# Side-chain swaps in a minibinder against a Salegentibacter F5/8 type C domain

Target, from a Salegentibacter F5/8 type C domain-containing protein: MNKNDDAEKIIDADENSVWTKQGKLPQEVIVDLGKTYNLKGFTYLPQQSRWLQGVIADYEFMLSENGKQWQKVSEGEFSNIKNNPIEQLIEFKTTKARYFKFVGKRSADDTEVFGIAEIGVITE

Starting binder, 87 residues: PLFPLTATFTLDGDEVRVEARLLSRDRLRLTATRGDDAPREIEISRMENPTPARIRARVRQFLRREYGFDGPFVRFPGGQLQLVRFQ

Modelled complex:
């Protein structure tokens, strides 16, 4: 049996397949880092295929120690991300947190798709 | 830190560890171990230009098929990649 060959066909339909969520924006994702860290920034790698939707342009980034009470540490628009979908790096005032929330407020093409190839945090 | 690529996630209280290893310029082995279970493994034999992004895409597809898990890669402090199921 060889379902691995069929999986290759499915995957190769999109060179940089990424996680997406359909639906009206804003939408959000929450990540539990497992313990408390002193965070000073985050990174966002958007959808990499020019043919696919979900590149976030307007965002909010929030932190929490308990997953219930949230502090907004950054918000704004990613510069030129529609035309240059490179990894974004956003720094903020060092904040103690265990959880982060990334809010996608608007996609670069104004569609109802929230896409993330990779997202991460930076410690001091 | 690109090869072998490793990532972890938690599934129903078990740690799942996945490894993606290039065996040659166009052959990729994906291995996943959940808790004490026997490893699950596939090989992809005709992967053109295996960039890190393409390898990550294959890992996501593999985990979706084997465990019903789908989520983006999250870079944790210290540079460790993990996969996270979003709500």
């Amino acid at each position: 049996m060889n379902k691995n060959d069929d999986a290759e066909k499915i995957i190769d339909a999109d060179e940089n397949s990424v996680w997406t969520k359909q639906g009206k924006l804003p939408q959000e994702v929450i990540v539990d880092l497992g313990k408390t860290y002193n965070l000073k920034g985050f990174t966002y790698l958007p959808q990499q295929s020019r043919w696919l939707q979900g590149v976030i342009a307007d965002y909010e980034f929030m932190l929490s120690e308990n997953g219930k009470q949230w502090q907004k540490v950054s918000e704004g628009e990613f510069s030129n991300i529609k035309n240059n979908p490179i990894e974004q790096l956003i720094e903020f005032k060092t904040t103690k947190a265990r959880y982060f929330k990334f809010v996608g407020k608007r996609s670069a093409d104004d569609t109802e798709v929230f896409g993330i190839a990779e997202i991460g945090v930076i410690t001091e | 830190p690109l090869f072998p690529l490793t990532a972890t996630f938690t599934l129903d209280g078990d740690e799942v560890r996945v490894e993606a290893r290039l065996l040659s310029r166009d052959r990729l082995r994906l291995t996943a171990t959940r808790g004490d279970d026997a490893p699950r493994e596939i090989e992809i034999s005709r992967m053109e230009n295996p960039t890190p992004a393409r390898i990550r895409a294959r890992v996501r597809q593999f985990l979706r098929r084997e465990y019903g898990f789908d989520g983006p890669f999250v870079r944790f402090p210290g540079g460790q990649l993990q996969l996270v199921r979003f709500q």

The binder's fifth strand pairs with the backbone of target Ile119 and Val121, beside a hydrophobic patch that includes target Trp19, Val31, Leu33 and Phe100. Its helix faces target Ile11, Asp12 and Glu118.

All structures and outcomes here are predictions, and none is a measurement. Each candidate is compared with the parent, the best design so far. Swapped residues belong to the binder, and the partners they touch belong to the target.

## Serine 45 to aspartate, proline 77 to asparagine

Ser45 grazes Asp5, while Pro77, just past the pairing strand, rests on Tyr37, Val121 and Thr123. The candidate scores below the parent and has no reliable pose. Polar asparagine may suit that largely nonpolar surface poorly, or the new aspartate may repel Asp5.

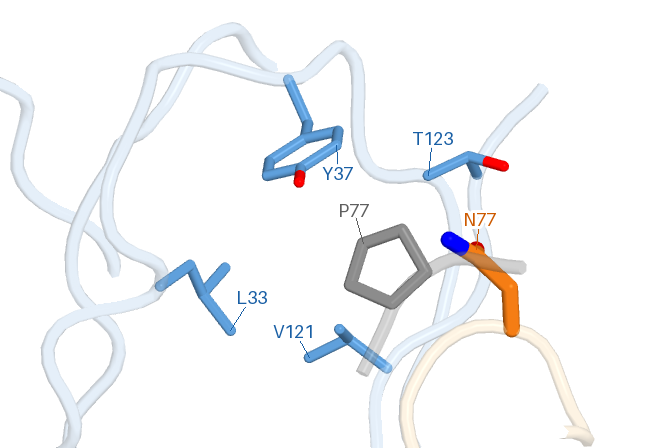
Proline 77 to asparagine, overlaid on the parent's pose near Tyr37, Val121 and Thr123, with the old side chain gray, the new orange and target residues blue. Each close-up shows one of several predicted models, with close polar atoms joined by dashes; some don't hold up in repeat predictions, and the text doesn't count them.

## Glycine 71 to asparagine, valine 74 to histidine, leucine 81 to tryptophan

Val74 packs against Val31 and Phe100, Gly71 brushes Trp19, and Leu81 has no lasting partner. By the score, this candidate is far inferior. Its placement is uncertain, but burying a larger, polar histidine in the hydrophobic patch is a plausible cost.

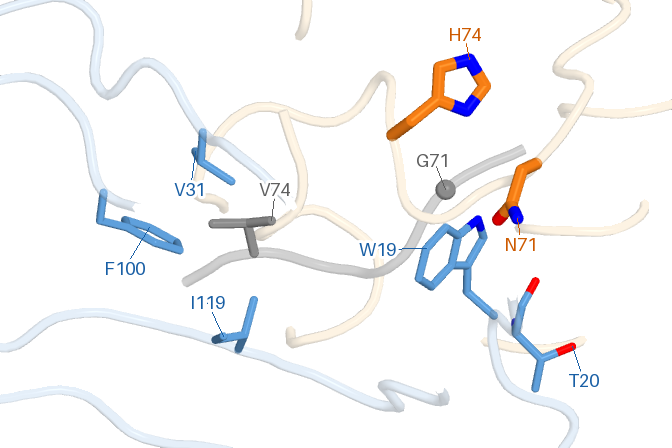
Valine 74 to histidine and glycine 71 to asparagine, overlaid on the parent's pose near Trp19, Val31 and Phe100.

## Alanine 57 to methionine, arginine 60 to phenylalanine, valine 74 to isoleucine

On the helix, Ala57 and Arg60 lightly touch Ser17, and Arg60 also Val18. Val74 sits on Val31 and Phe100. The result scores below the parent, without a dependable pose. Even one extra carbon may crowd position 74, though either helix swap could be responsible.

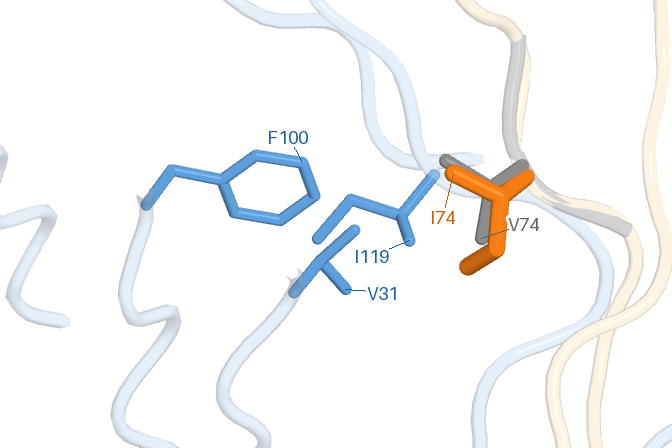
Valine 74 to isoleucine, with Val31, Phe100 and Ile119.

## Arginine 46 to lysine, arginine 58 to proline, phenylalanine 73 to methionine

Arg46 has no regular partner, Arg58 touches Ile11 and forms a salt bridge with Asp12, and Phe73 hydrogen-bonds to Ile119, backbone to backbone. The candidate scores about level with the parent.

Met73 keeps that bond, which needs no particular side chain. Pro58 loses both contacts, but in a shifted pose binder Asp70 hydrogen-bonds to Trp19, which may compensate.

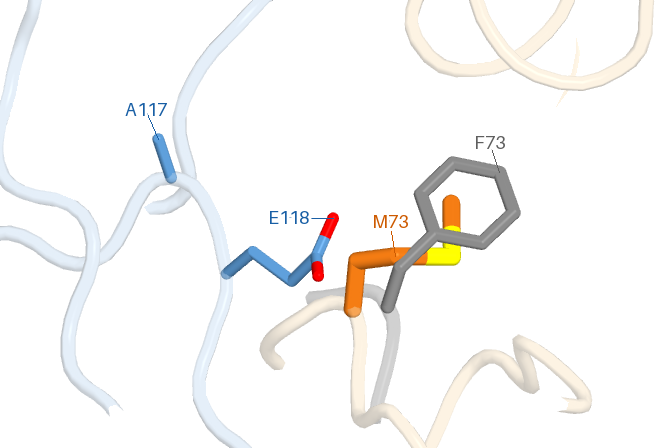
Phenylalanine 73 to methionine, beside Ala117 and Glu118.

## Arginine 54 to glutamate, arginine 65 to methionine, arginine 75 to isoleucine

Arg54 skims Glu15 and Arg65 lies on Ala7. Arg75 forms salt bridges with Glu87 and Glu118, and backbone bonds with Ile119 and Val121. The score hardly moves.

Positions 54 and 65 lose contact. Ile75 gives up the salt bridges but packs on Glu118 and keeps the backbone bonds, suggesting that strand pairing matters more here than charge.

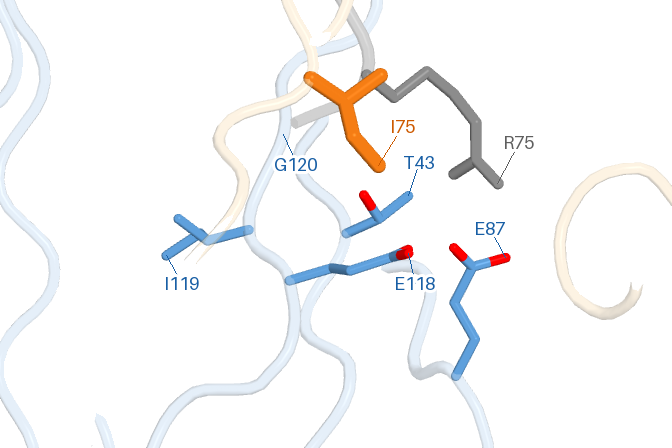
Arginine 75 to isoleucine, with Glu87, Glu118 and Ile119.

## Aspartate 70 to glycine, arginine 75 to asparagine, phenylalanine 76 to leucine

Asp70 just reaches Trp19, Arg75 bridges to both target glutamates, and Phe76 covers Val31 and Leu33. This combination is inferior by the score, and no clear pose emerges. Asparagine favors strands less than isoleucine does, and leucine offers less surface than phenylalanine, so either might loosen the pairing.

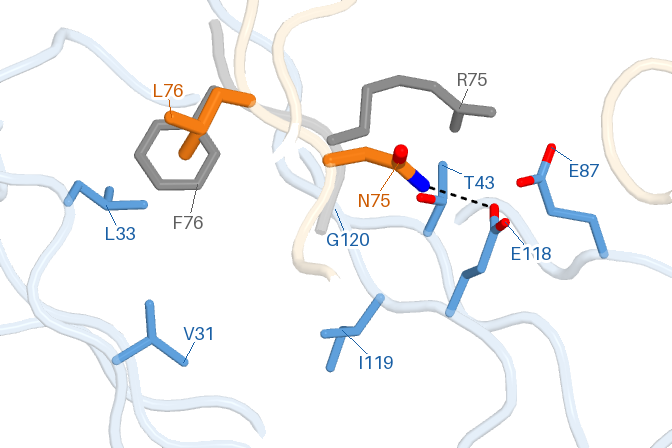
Arginine 75 to asparagine and phenylalanine 76 to leucine, near Val31, Leu33, Glu87 and Glu118.

## Alanine 57 to arginine, arginine 75 to tryptophan

Ala57 makes glancing contact with Ser17, and Arg75 lies by Glu87 and Glu118. The pair scores below the parent, with the pose unresolved. Since an Ile75 candidate holds level without the charge, bulk at either position seems the likelier problem.

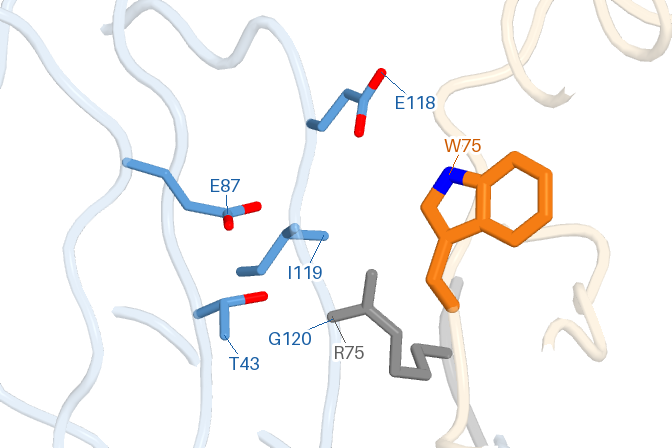
Arginine 75 to tryptophan, with Glu87, Glu118 and Ile119.

## Arginine 58 to lysine, phenylalanine 76 to tyrosine

Arg58 contacts Ile11 and Asp12, while Phe76 contacts Val31 and Leu33. Candidate and parent score much the same. Lys58 preserves the Asp12 salt bridge and Tyr76 stays on Leu33, though each loses its other partner. Retaining the charge and the ring apparently suffices.

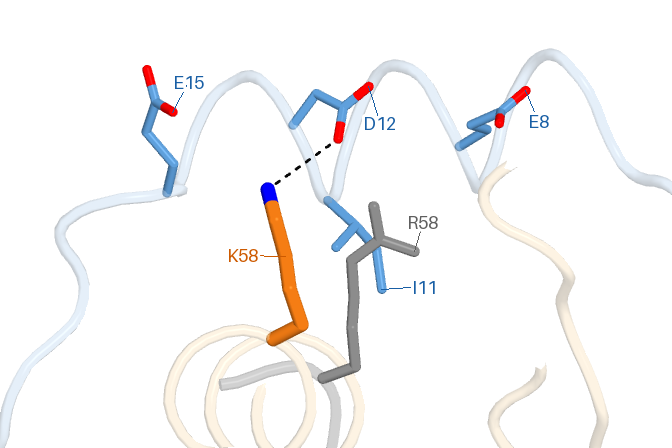
Arginine 58 to lysine, near Ile11, Asp12 and Glu15.

## Arginine 58 to lysine, arginine 65 to glutamine, proline 77 to glutamate

Arg58 pairs with Asp12, Arg65 touches Ala7, and Pro77 nestles against Tyr37, Val121 and Thr123. The candidate scores below the parent and cannot be placed reliably. Lys58 and the loss of Arg65 have each appeared in level candidates, so suspicion falls on putting a charge in proline's nonpolar seat.

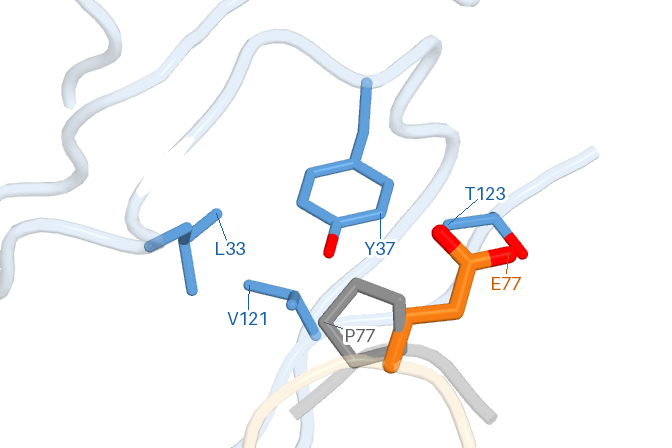
Proline 77 to glutamate, overlaid on the parent's pose near Tyr37, Val121 and Thr123.

## Arginine 56 to lysine, glycine 71 to tryptophan, glutamine 80 to lysine

Arg56 forms a salt bridge with Glu118, Gly71 brushes Trp19, and Gln80 has no stable contact. This candidate scores far above the parent and replaces it.

Lys56 keeps the bridge, while neither Trp71 nor Lys80 holds on to the target. The pose shifts: binder Ala57 settles on Ser17, and binder Arg60 hydrogen-bonds to the Val18 backbone. Better seating of the helix may explain the gain, but no single swap can be credited.

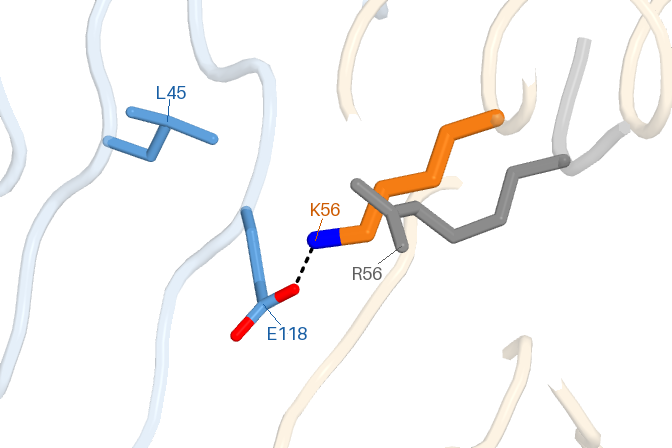
Arginine 56 to lysine, with Leu45 and Glu118.

## Valine 74 to leucine, phenylalanine 76 to tyrosine

Val74 still meets Val31 and Phe100, and Phe76 now meets Leu33. The swaps score far below the parent, leaving no trustworthy pose. Tyr76 is tolerated in the earlier parent, which points toward Leu74. Like histidine and isoleucine, leucine may be too large for this spot.

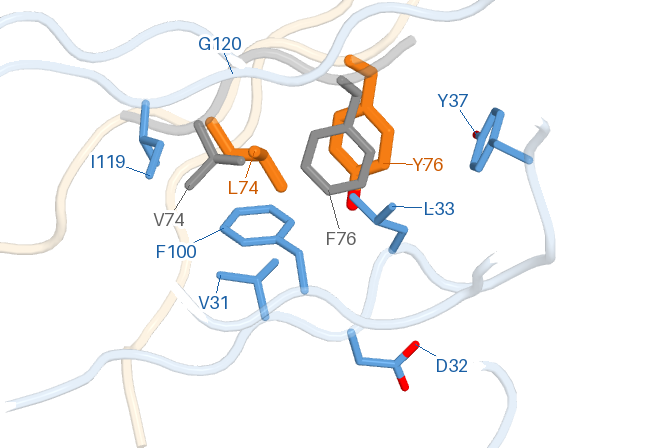
Valine 74 to leucine and phenylalanine 76 to tyrosine, with Val31, Leu33 and Phe100.

## Aspartate 12 to glycine, arginine 64 to glutamate, proline 72 to lysine

Of these binder residues, only Pro72 has a steady partner, Trp19. The candidate is far inferior by the score, and its pose is undetermined. Lysine may bring charge too close to the hydrophobic patch, although the other swaps could disturb the binder's fold.

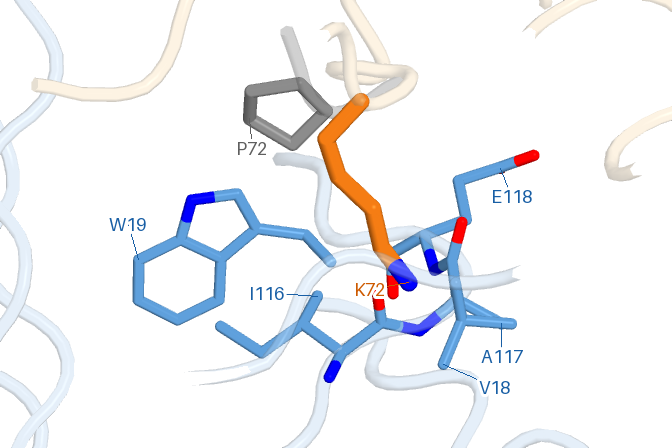
Proline 72 to lysine, overlaid on the parent's pose near Trp19 and Ile116.

## Proline 72 to leucine, valine 84 to leucine

Pro72 leans on Trp19, while Val84, on the neighboring strand, makes no consistent contact. The candidate is superior by the score and becomes the parent.

In a shifted pose, Leu72 touches both Trp19 and Ile116, and Leu84 reaches Val31, while binder Phe86 loses Val31 and Ile116. The longer nonpolar side chains probably fill the patch better, though their contributions cannot be separated.

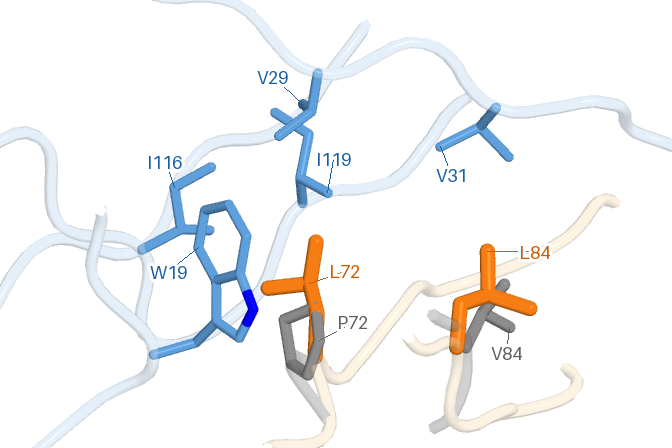
Proline 72 to leucine and valine 84 to leucine, with Trp19, Val31 and Ile116.

## Arginine 60 to aspartate, aspartate 70 to proline, leucine 72 to arginine

Arg60 hydrogen-bonds to the Ser17 backbone and packs on Val18. Asp70 and Leu72 both touch Trp19, and Leu72 also Ile116. The score falls far below the parent's, with no credible pose. Aspartate cannot donate arginine's hydrogen bond, and position 72 again carries a charge, so both are plausible causes.

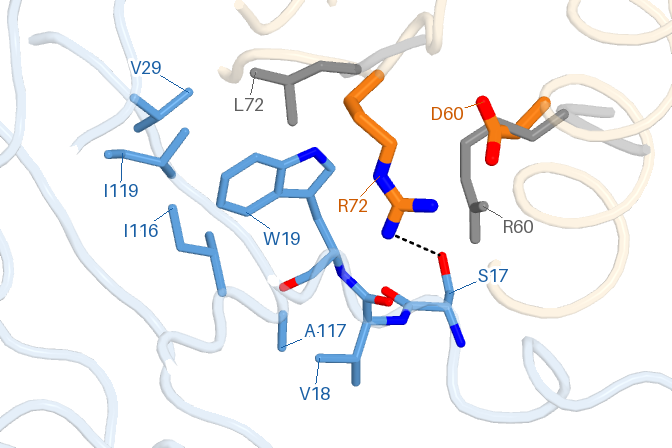
Leucine 72 to arginine and arginine 60 to aspartate, near Ser17, Val18, Trp19 and Ile116.

## Arginine 25 to proline, tryptophan 71 to glycine, glycine 78 to aspartate

All three lie in loops, and only Trp71 touches the target, faintly, at Trp19. The candidate scores above the parent and is carried forward.

The new residues add no contacts, so the cause is unclear. Elsewhere on the binder, Lys56 gains packing on Glu118, Arg60 a hydrogen bond to Ser17, and Leu72 a contact with Val29. Tryptophan at 71 is evidently dispensable.

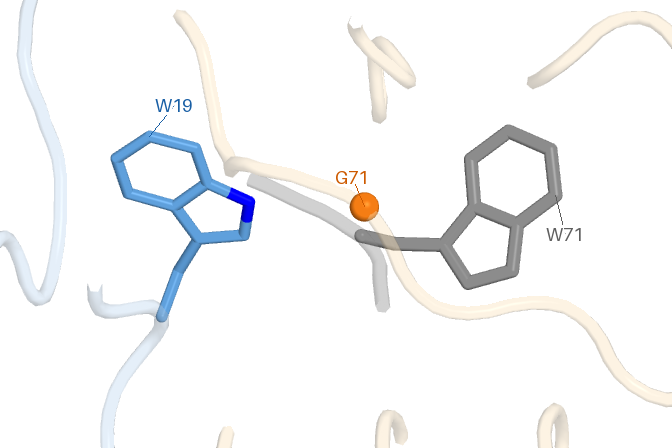
Tryptophan 71 to glycine, beside Trp19.

## Arginine 75 to phenylalanine, glutamine 82 to glutamate, arginine 85 to leucine

Arg75 packs and pairs its charge with Glu118 and makes the backbone bonds, while Gln82 and Arg85 lack steady partners. This candidate scores far below the parent.

Phe75 retains the packing and backbone bonds but not the salt bridge. The pose moves, and binder Phe73 and Leu81 leave Glu118. A ring may fit poorly at 75, as suspected for tryptophan, and all three swaps make the binder more negative against an acidic target.

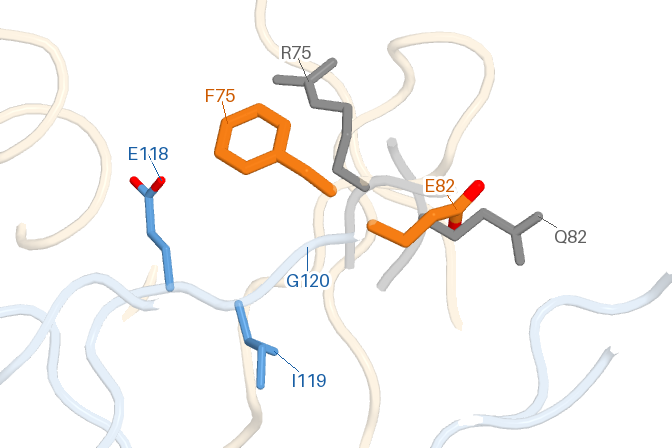
Arginine 75 to phenylalanine and glutamine 82 to glutamate, with Glu118, Ile119 and Gly120.

## Lysine 56 to glutamine, arginine 60 to glutamate, phenylalanine 86 to tryptophan

Lys56 bridges to Glu118, Arg60 hydrogen-bonds to Ser17 and the Val18 backbone, and Phe86 rests on Trp19. By the score the result is far inferior, and no pose is convincing. Removing both of these polar anchors probably unseats the helix, though the larger Trp86 may contribute.

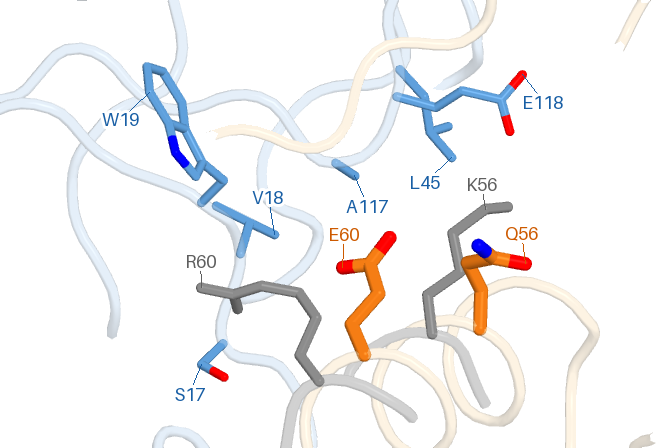
Arginine 60 to glutamate and lysine 56 to glutamine, overlaid on the parent's pose near Ser17, Val18 and Glu118.

## Alanine 57 to leucine, phenylalanine 76 to isoleucine, phenylalanine 86 to leucine

Ala57 sits against Asn16, Phe76 against Leu33, and Phe86 against Trp19. The candidate scores far below the parent.

Leu86 keeps Trp19 and adds Val29, but Ile76 scarcely reaches Leu33. Leu57 meets Ser17, while binder Arg60 and Gln61 lose hydrogen bonds to Ser17 and Asp14. Extra bulk at 57 may displace the helix, consistent with the methionine and arginine candidates.

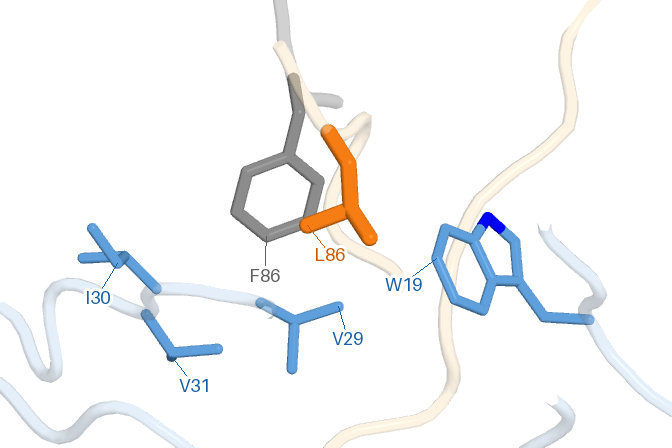
Phenylalanine 86 to leucine, with Trp19, Val29 and Val31.

## The resulting design and the target's preferences

The best design scores far above the start and has a confidently predicted interface. It carries arginine 25 to proline, arginine 56 to lysine, proline 72 to leucine, glycine 78 to aspartate, glutamine 80 to lysine and valine 84 to leucine.

Final binder: PLFPLTATFTLDGDEVRVEARLLSPDRLRLTATRGDDAPREIEISRMENPTPARIKARVRQFLRREYGFDGLFVRFPDGKLQLLRFQ

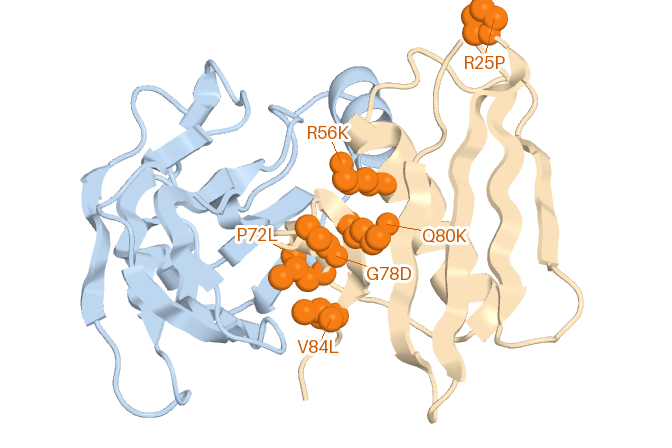
The final complex, with the target pale blue, the binder pale orange and side chains that differ from the start as orange spheres.

The predictions favor a binder strand whose positions 73 and 75 pair with the backbone of target Ile119 and Val121. Around it they favor fitted nonpolar side chains: leucines at 72 and 84 on the target's Trp19 and Val31 patch, valine at 74, an aromatic ring at 76 and proline at 77. On the helix, they favor lysine at 56 for target Glu118, a small residue at 57, and arginine at 60 to hydrogen-bond with target Ser17 and Val18.

Because every candidate combines swaps, the warnings are inferences. The predictions disfavor charge at binder position 72, polar residues at 77, acids at 60, aromatic rings at 75, and extra bulk at 57 or 74.